Reading a Helical Surface: Substitution Trials on a Small Binder for a DUF3782 Protein

The target is a DUF3782 domain-containing protein from the TACK group of archaea. The region that matters here is mostly helical. It offers a greasy surface of leucine, methionine and phenylalanine, interrupted by charged and polar residues such as Arg41, His46 and Glu55.

Target sequence: MELRADFTKLSEEQKRLREDFNKMLQELTDLRRGYRRLETRIQSLHGAMLAGFGELSKFAGITFEEFSRKFLENYLKAQGVLPKNRYLTKYKIDSEEIDIFCDNPAIVGEVTAYAQSAEEVDKLLKKVELVRGMLTSEPRKYLIVLTAPKEVARSLERLSEENQIELVIGKIV

The binder is a 72-residue miniprotein built from three helices.

Starting design: SEFEEKNFKLTKAWLDELEDIVKDNPKLLKEAQALIKKYDDVRKNSKKFTSKELIDFFKDLKLSMFSVLAKV

Backbone model:
């Protein structure tokens, strides 16, 4: 009699724990979904502001490349990735130019006004290899594109994710 | 001008979106609201600025918004 009552109590506690665990998993799923929606809003806002600058650039007295370098520099300083006394510069090596460069912390980036193909990812990766000997770590890689056709943007997104490249696209046409 | 008015409208939309994105972070919300106040002051007094000054303002405000957004 007493053993049967204890077993029933244990079974009810196990059921309650199972229900609590399932509720926690659902709450975690909802939070993850909310976070992904926030990321999408942030990326859309980045793109919209970058595209708006593309229209402004001929009146602002700086190029889209110069603005993009300053944008990324301020962004990385705000994230704590780039110290206040470090800067992003254009860097020339051999016959190539790297649009966005810092050796320590290691940062390499490219800026394109119009991406005609997903080869822009390969171009960035080749430039990374040109400067690898100067770097103490795997660089943070950035690809900033003002305008891309829809099919190209899709390929850029996939290839950038596969290669740990932070991609910013202003306008998808 | 029509170009300047277009930029004011777009910038306001971006500031409102930024404010909503950071609304649950009191420090970042305060930063976004400071940018909104700066925007309001310039828009109210836009006739006192040259076209170049307004263009530079739009550029600088975008950089400030990017900086706030980076802290999210």
């Amino acid at each position: 009699m007493e053993l049967r009552a204890d077993f029933t109590k244990l079974s009810e506690e196990q059921k309650r724990l199972r229900e609590d665990f399932n509720k926690m998993l659902q709450e975690l799923t909802d939070l993850r979904r909310g976070y992904r929606r926030l990321e999408t809003r942030i990326q859309s806002l980045h793109g919209a502001m970058l595209a708006g600058f593309g229209e402004l650039s001929k009146f602002a007295g700086i190029t889209f490349e110069e603005f993009s370098r300053k944008f990324l520099e301020n962004y990385l300083k705000a994230q704590g990735v780039l110290p206040k006394n470090r800067y992003l510069t254009k860097y020339k090596i051999d016959s190539e130019e790297i649009d966005i460069f810092c050796d320590n912390p290691a940062i390499v980036g490219e800026v394109t006004a119009y991406a005609q193909s997903a080869e822009e990812v390969d171009k960035l990766l080749k430039k990374v290899e040109l400067v690898r000997g100067m770097l103490t770590s795997e660089p943070r890689k950035y690809l900033i594109v003002l305008t891309a056709p829809k099919e190209v943007a899709r390929s850029l997104e996939r290839l950038s994710e596969e290669n740990q490249i932070e991609l910013v696209i202003g306008k998808i046409v | 001008s029509e170009f300047e008015e277009k930029n004011f409208k777009l910038t306001k939309a971006w500031l409102d979106e930024l404010e909503d994105i950071v609304k649950d972070n009191p420090k970042l919300l305060k930063e976004a609201q400071a940018l909104i106040k700066k925007y309001d002051d310039v828009r109210k007094n836009s006739k006192k600025f040259t076209s170049k000054e307004l263009i530079d303002f739009f550029k600088d405000l975008k950089l400030s918004m990017f900086s706030v957004l980076a802290k999210v």

The starting design has no settled position on the target. The model does not place it with confidence, so its contacts cannot be read reliably. All structures and outcomes below are computed, coming from a structure prediction model's own scoring of the interface, and nothing has been measured. Each trial is compared with the running best, which changes only when a trial scores above it. At the outset, the running best is the starting design.

Trial 1. The first substitution is Phe3 to Ile, near the start of the binder's helix 1. It scores below the starting design, which stays the running best. Neither version is placed confidently, so there are no reliable contacts to compare. Isoleucine is still greasy but lacks the aromatic ring, and that may matter. The contacts cannot confirm it.

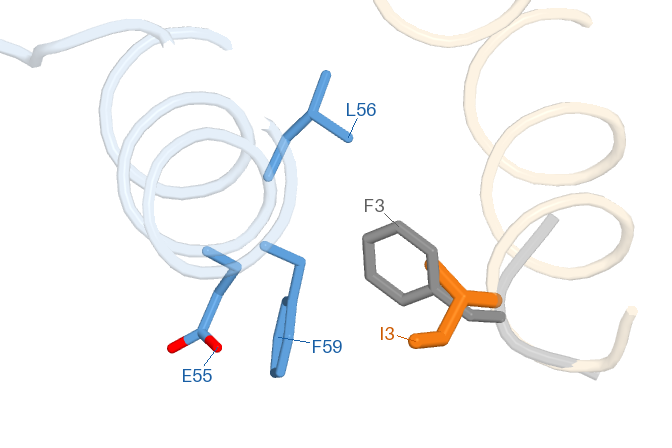
Close-up of Phe3 to Ile, with the old side chain in gray, the new one in orange, and target residues Glu55, Leu56 and Phe59 in blue. Here and below, any dashes link polar atoms that lie close in one sampled model; the discussion ignores those that don't recur across predictions.

Trial 2. In the binder's helix 3, the substitution is Lys59 to Val. It ranks higher than the starting design and becomes the new running best. Lys59 had no dependable contacts, because the starting design was not confidently placed. Val59 now rests against the target's Phe53 and Phe67. A likely reason is that a greasy side chain suits two aromatic neighbors better than a charged one does.

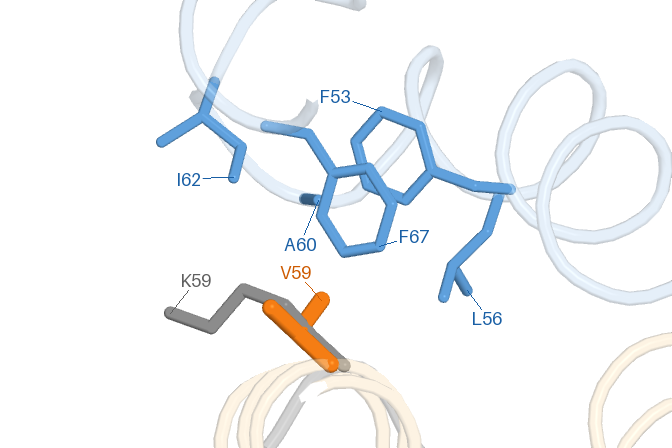
Close-up of Lys59 to Val, with target residues Phe53, Leu56, Ala60, Ile62 and Phe67.

Trial 3. One position earlier in helix 3, the substitution is Phe58 to Ala. It scores below the running best, which is kept. In the running best, the binder's Phe58 lies against the target's Leu56. With Ala58, the model no longer finds a placement it trusts. Alanine has no ring and very little surface, so it probably cannot replace what phenylalanine offers Leu56.

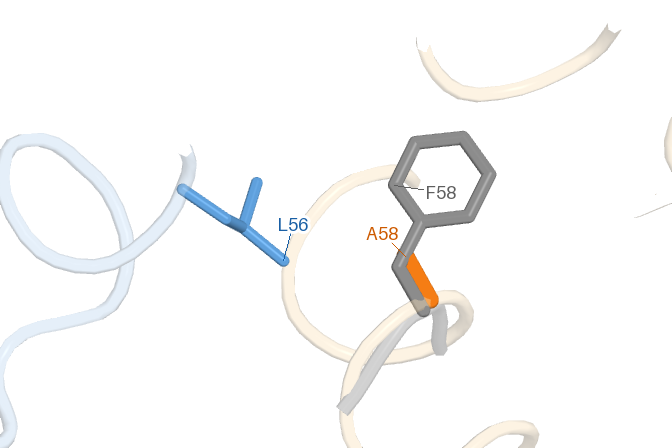
Close-up of Phe58 to Ala, with target residue Leu56.

Trial 4. The same position is tried with a longer side chain, Phe58 to Met. This variant also ranks lower, and the running best does not change. Where the binder's Phe58 sat against the target's Leu56, Met58 only grazes it. Methionine is greasy and fairly large, so bulk alone does not seem to be enough. The missing aromatic ring is a plausible reason.

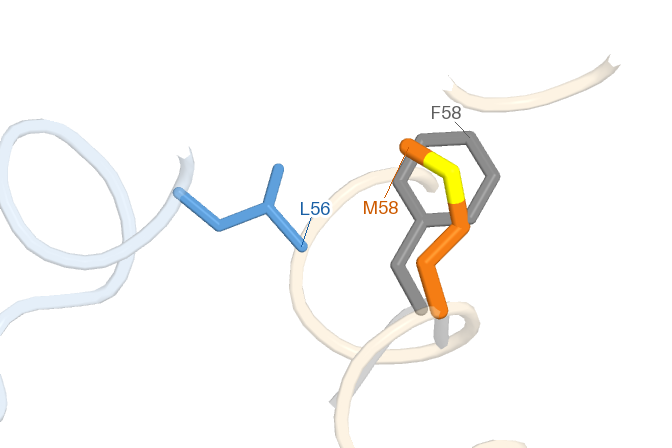
Close-up of Phe58 to Met, with target residue Leu56.

Trial 5. A third replacement at this position is Phe58 to Leu. It is expected to hurt binding, and the running best again stays in place. The contact between the binder's Phe58 and the target's Leu56 is gone, and so is a confident placement. Alanine, methionine and leucine differ in size and shape, but none has an aromatic ring. The three results together suggest that the ring is what counts here.

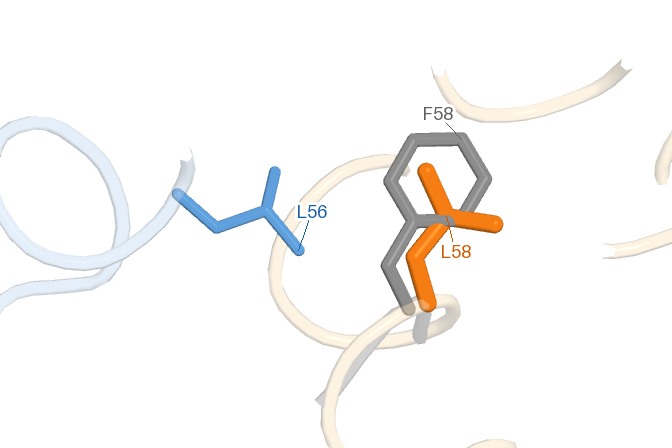
Close-up of Phe58 to Leu, with target residue Leu56.

Trial 6. Back in helix 1, the substitution is Asp20 to Met. It scores below the running best, which is retained. The binder's Asp20 forms a salt bridge with the target's Arg41. Met20 still lies against Arg41, and the neighboring binder residue Ile21 gains contact with the target's Leu45. That extra greasy contact does not rescue the score. The likely cost is the lost negative charge facing a positively charged arginine.

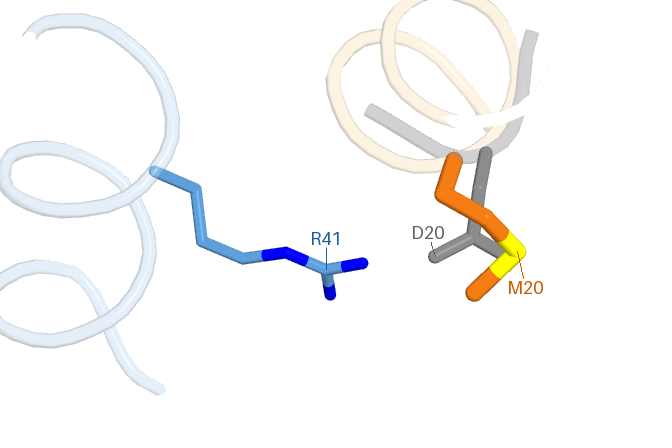
Close-up of Asp20 to Met, with target residue Arg41.

Trial 7. One helical turn earlier, the substitution is Glu17 to Ile. It falls far below the running best, which carries on unchanged. The binder's Glu17 also makes a salt bridge with the target's Arg41. With Ile17 in its place, the model loses its confident placement altogether. Isoleucine carries no charge, so it cannot pair with the arginine, which probably accounts for at least part of the drop.

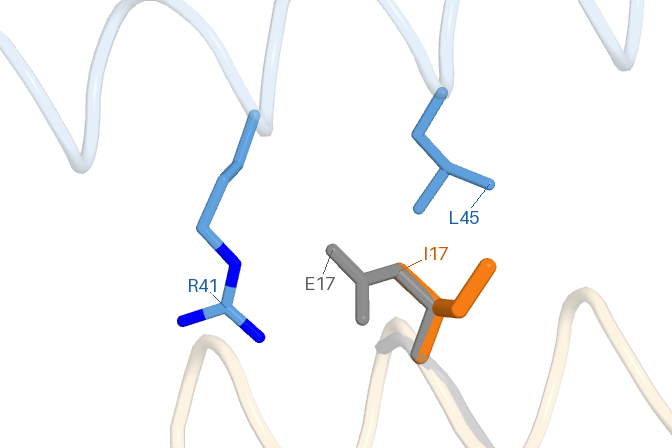
Close-up of Glu17 to Ile, with the variant laid onto the earlier design's pose and target residues Arg41 and Leu45.

Trial 8. In helix 3, the substitution is Phe66 to Gln. It scores far above the running best and replaces it. The binder's Phe66 touched the target's His46, Met49, Leu50, Phe67 and Phe71. Gln66 touches fewer residues. It hydrogen-bonds to His46 and lies against Phe71 and Tyr75. Elsewhere, the binder's Phe58 loses its contact with the target's Leu56. The gain therefore does not come from more greasy contact. One likely contributor is that glutamine is polar and can hydrogen-bond with the histidine, which a phenylalanine side chain cannot do.

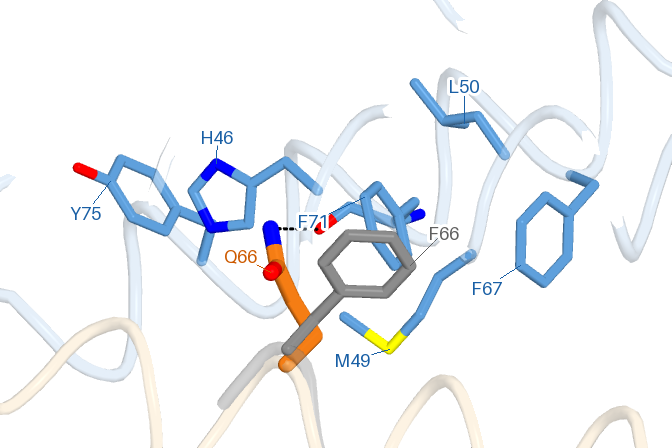
Close-up of Phe66 to Gln, with target residues His46, Met49, Leu50, Phe67, Phe71 and Tyr75.

Trial 9. The substitution is Trp14 to Tyr, in the middle of helix 1. It ranks lower than the running best, which stands. The binder's Trp14 covers the target's Leu45, Ala48 and Met49. Tyr14 keeps Leu45 and Ala48 and adds a hydrogen bond to the backbone of Ala48, but it loses Met49. The binder's Lys62 also lets go of the target's Phe53. Tyrosine is the smaller aromatic, and the new hydrogen bond does not appear to make up for the lost bulk.

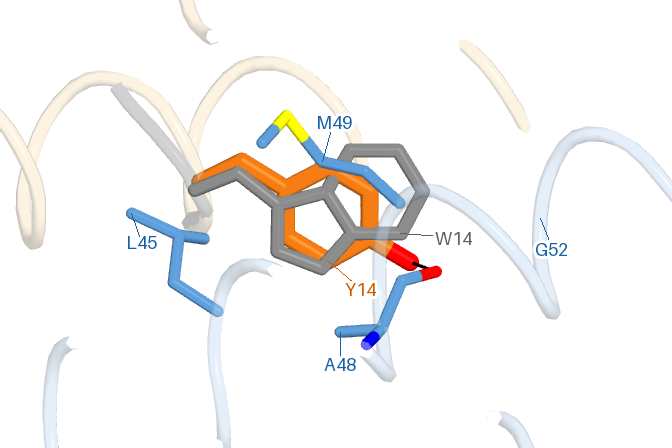
Close-up of Trp14 to Tyr, with target residues Leu45, Ala48, Met49 and Gly52.

Trial 10. Two substitutions come together, Trp14 to Tyr again and Phe49 to Tyr in a binder loop. The pair scores below the running best, so neither is kept. This time Tyr14 touches all three of the target residues that Trp14 did, Leu45, Ala48 and Met49, and hydrogen-bonds to the backbone of Ala48. Losing Met49 therefore cannot be the whole story in the previous trial. The binder's Lys62 again loses the target's Phe53. Position 49 has no steady contact with the target before or after, and this trial alone cannot divide the effect between the two changes.

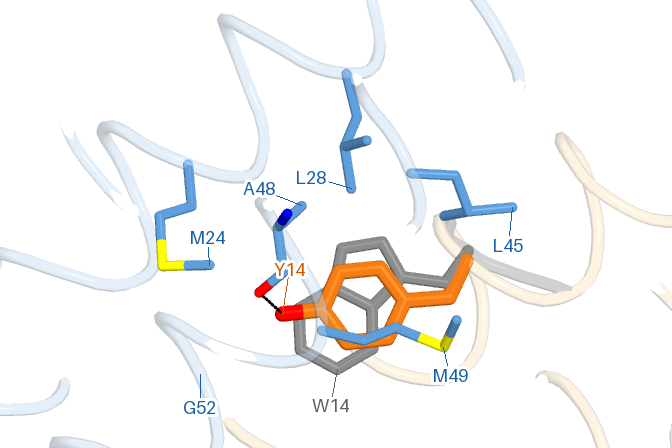
Close-up of Trp14 to Tyr in the double variant, with the old binder laid onto the new pose and target residues Met24, Leu28, Leu45, Ala48, Met49 and Gly52.

Trial 11. In helix 3, the substitution is Lys62 to Leu. It scores below the running best, which remains. The binder's Lys62 lies along the target's Met49, Gly52, Phe53 and Phe67, and Leu62 keeps only Met49 and Phe53. Other contacts shift too. The binder's Leu18 gains Leu45, and its Phe58 and Val59 gain Leu56. In exchange, Trp14 loses Met49, Ile55 loses Ala60 and Val59 loses Phe67. Leucine is shorter than lysine, which may explain its smaller reach, though the wider rearrangement makes any single cause uncertain.

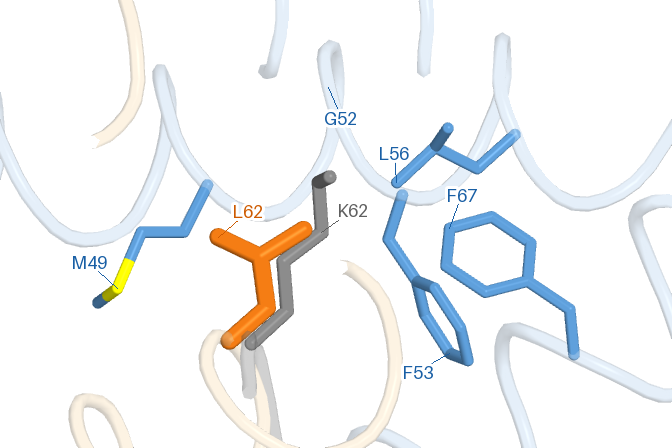
Close-up of Lys62 to Leu, with target residues Met49, Gly52, Phe53, Leu56 and Phe67.

Trial 12. The substitution is Thr11 to Ser, in helix 1. It scores level with the running best and is not carried forward. Neither side chain has a steady contact with the target. The two are also chemically similar, both small and both with a hydroxyl group, so a flat result is unsurprising.

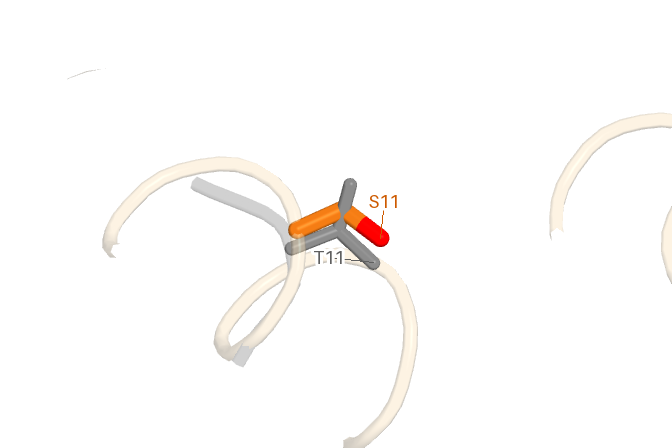
Close-up of Thr11 to Ser, with no target residue close enough to be drawn.

Trial 13. Two helix 1 substitutions are made together, Lys6 to Leu and Ile21 to Phe. The pair ranks far lower than the running best, and both are dropped. The binder's Lys6 had a salt bridge with the target's Glu55, while its Ile21 lay against Leu38 and Arg41. With both changed, the confident placement is gone. Leucine cannot pair with Glu55's charge, which may contribute, but nothing here separates that from the effect of the larger side chain at position 21.

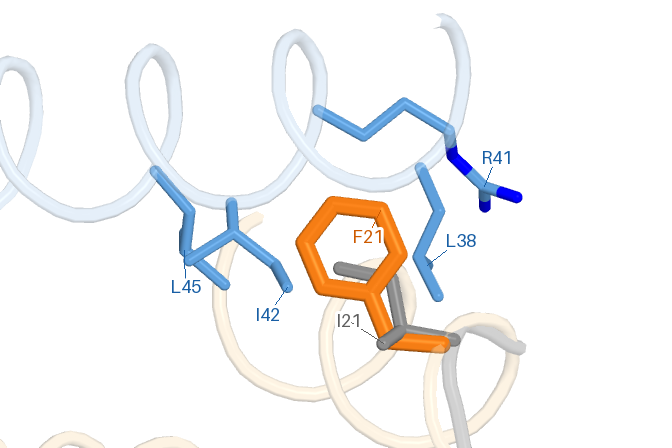
Close-up of Ile21 to Phe, with the variant laid onto the earlier design's pose and target residues Leu38, Arg41, Ile42 and Leu45.

Trial 14. In helix 3, the substitution is Met65 to Phe. It comes out about even with the running best, which is kept. The binder's Met65 touches the target's Met49, and Phe65 touches both Leu45 and Met49. More contacts appear elsewhere, from the binder's Glu17 to Leu45, Phe58 to Leu56 and Val72 to Leu38. The contacts do not explain why these additions bring no predicted gain.

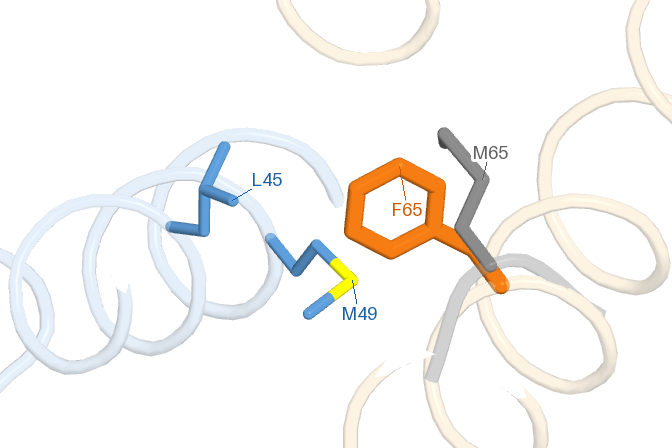
Close-up of Met65 to Phe, with target residues Leu45 and Met49.

Trial 15. The loop substitution Phe49 to Tyr is now tested alone. Its score is essentially the same as the running best's, and it is not adopted. Neither Phe49 nor Tyr49 has a steady contact with the target, which fits the lack of effect. It also sheds light on the earlier double variant, whose lower score more likely came from Trp14 to Tyr.

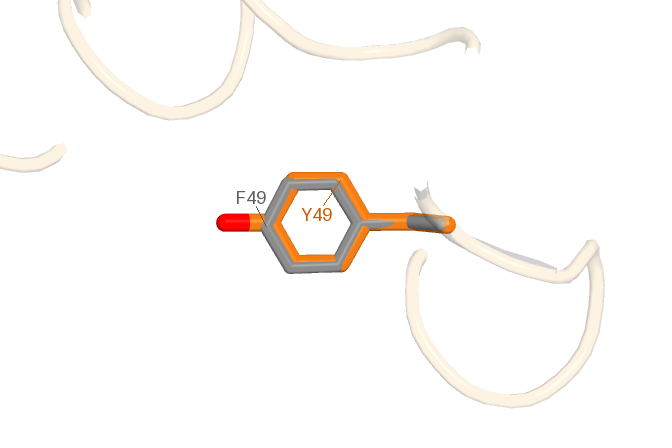
Close-up of Phe49 to Tyr, with no target residue close enough to be drawn.

Trial 16. Position 20 in helix 1 returns with Asp20 to Glu. It makes no real difference to the score, and the running best stays. The binder's Asp20 forms a salt bridge with the target's Arg41, whereas Glu20 has only slight contact with it. Yet glutamate is tolerated where methionine was not. Both acids are negatively charged, so keeping that charge near Arg41 may matter more than the exact contact.

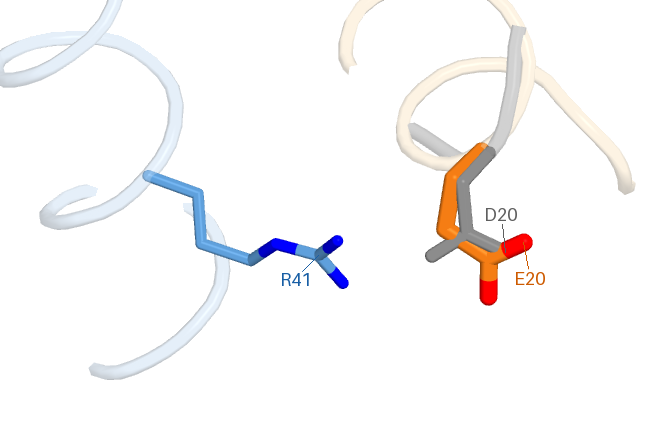
Close-up of Asp20 to Glu, with target residue Arg41.

Trial 17. Two substitutions come together, Leu10 to Lys in helix 1 and Ala70 to Gly near the end of helix 3. The pair scores far above the running best and takes its place. The binder's Leu10 had no steady contact, while Lys10 forms a salt bridge with the target's Glu55, taking over from the binder's Lys6, which loses its own. Ala70 lay against the target's Tyr75. Gly70 instead makes a backbone-to-backbone hydrogen bond with Gln79. The binder's Phe58 regains Leu56, the backbone of its Leu63 hydrogen-bonds to Asn74, and its Gln66 also touches His46. Opposite charges at Lys10 and Glu55 plausibly help, but the two changes were never tested apart, so the gain belongs to the pair.

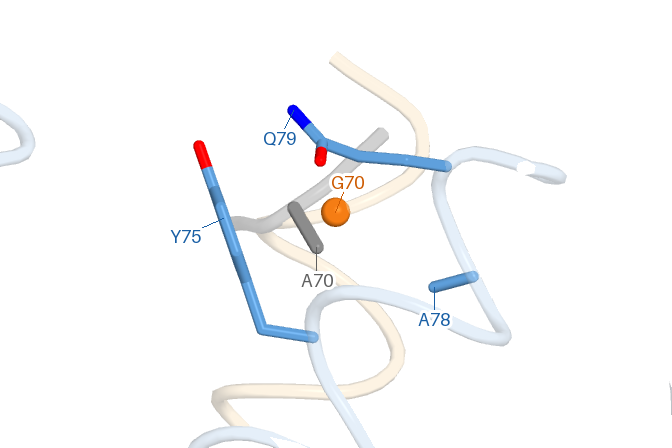
Close-up of Ala70 to Gly, with target residues Tyr75, Ala78 and Gln79.

The overall best is the design from trial 17. It differs from the starting design by Leu10 to Lys, Lys59 to Val, Phe66 to Gln and Ala70 to Gly. It scores far above the start, and its interface is now predicted with confidence.

Final design: SEFEEKNFKKTKAWLDELEDIVKDNPKLLKEAQALIKKYDDVRKNSKKFTSKELIDFFVDLKLSMQSVLGKV

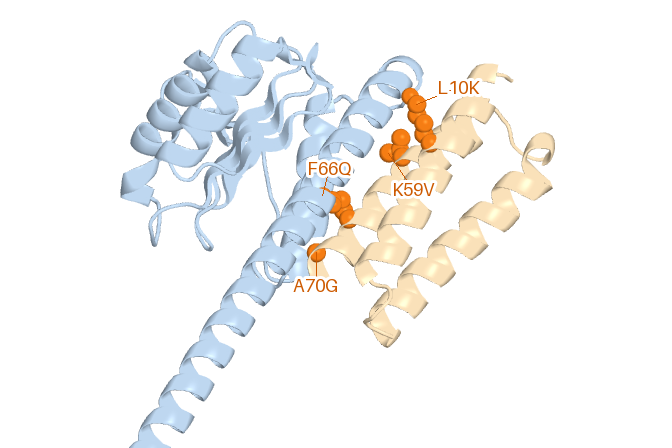
The whole final complex, with the target in pale blue, the binder in pale orange, and the side chains that differ from the start shown as orange spheres.

What does this target want from a binder? The predictions favor two helices that combine greasy contact with well-placed charge and polarity. On the binder's helix 1, position 14 favors tryptophan, which covers the target's Leu45, Ala48 and Met49; tyrosine scored lower both times it was tried. Positions 17 and 20 face Arg41 and favor negative charge. Replacing either acid with a greasy residue is predicted to hurt, although aspartate and glutamate are interchangeable at position 20. Glu55 appears to favor a lysine partner, from position 6 or position 10, but both lysine changes were tested only alongside other substitutions.

On the binder's helix 3, valine suits position 59, between the target's Phe53 and Phe67. Position 58 favors phenylalanine against Leu56 over alanine, methionine or leucine, though the design also improved greatly in one trial where that contact was lost. Lysine is favored over leucine at position 62, where it lies across several greasy target residues. Glutamine is strongly favored over phenylalanine at position 66, near His46, Phe71 and Tyr75. Glycine at position 70 belongs to the winning pair, but its own share is unknown.

The main thing to avoid is treating this surface as uniformly greasy. Adding hydrophobic side chains is predicted to help at position 59 but to hurt at positions 17, 20 and 62, and a larger one at position 65 changes little. Positions 11 and 49, which have no steady contact with the target, tolerated the conservative swaps tried there and look like poor places to seek gains through changes that small.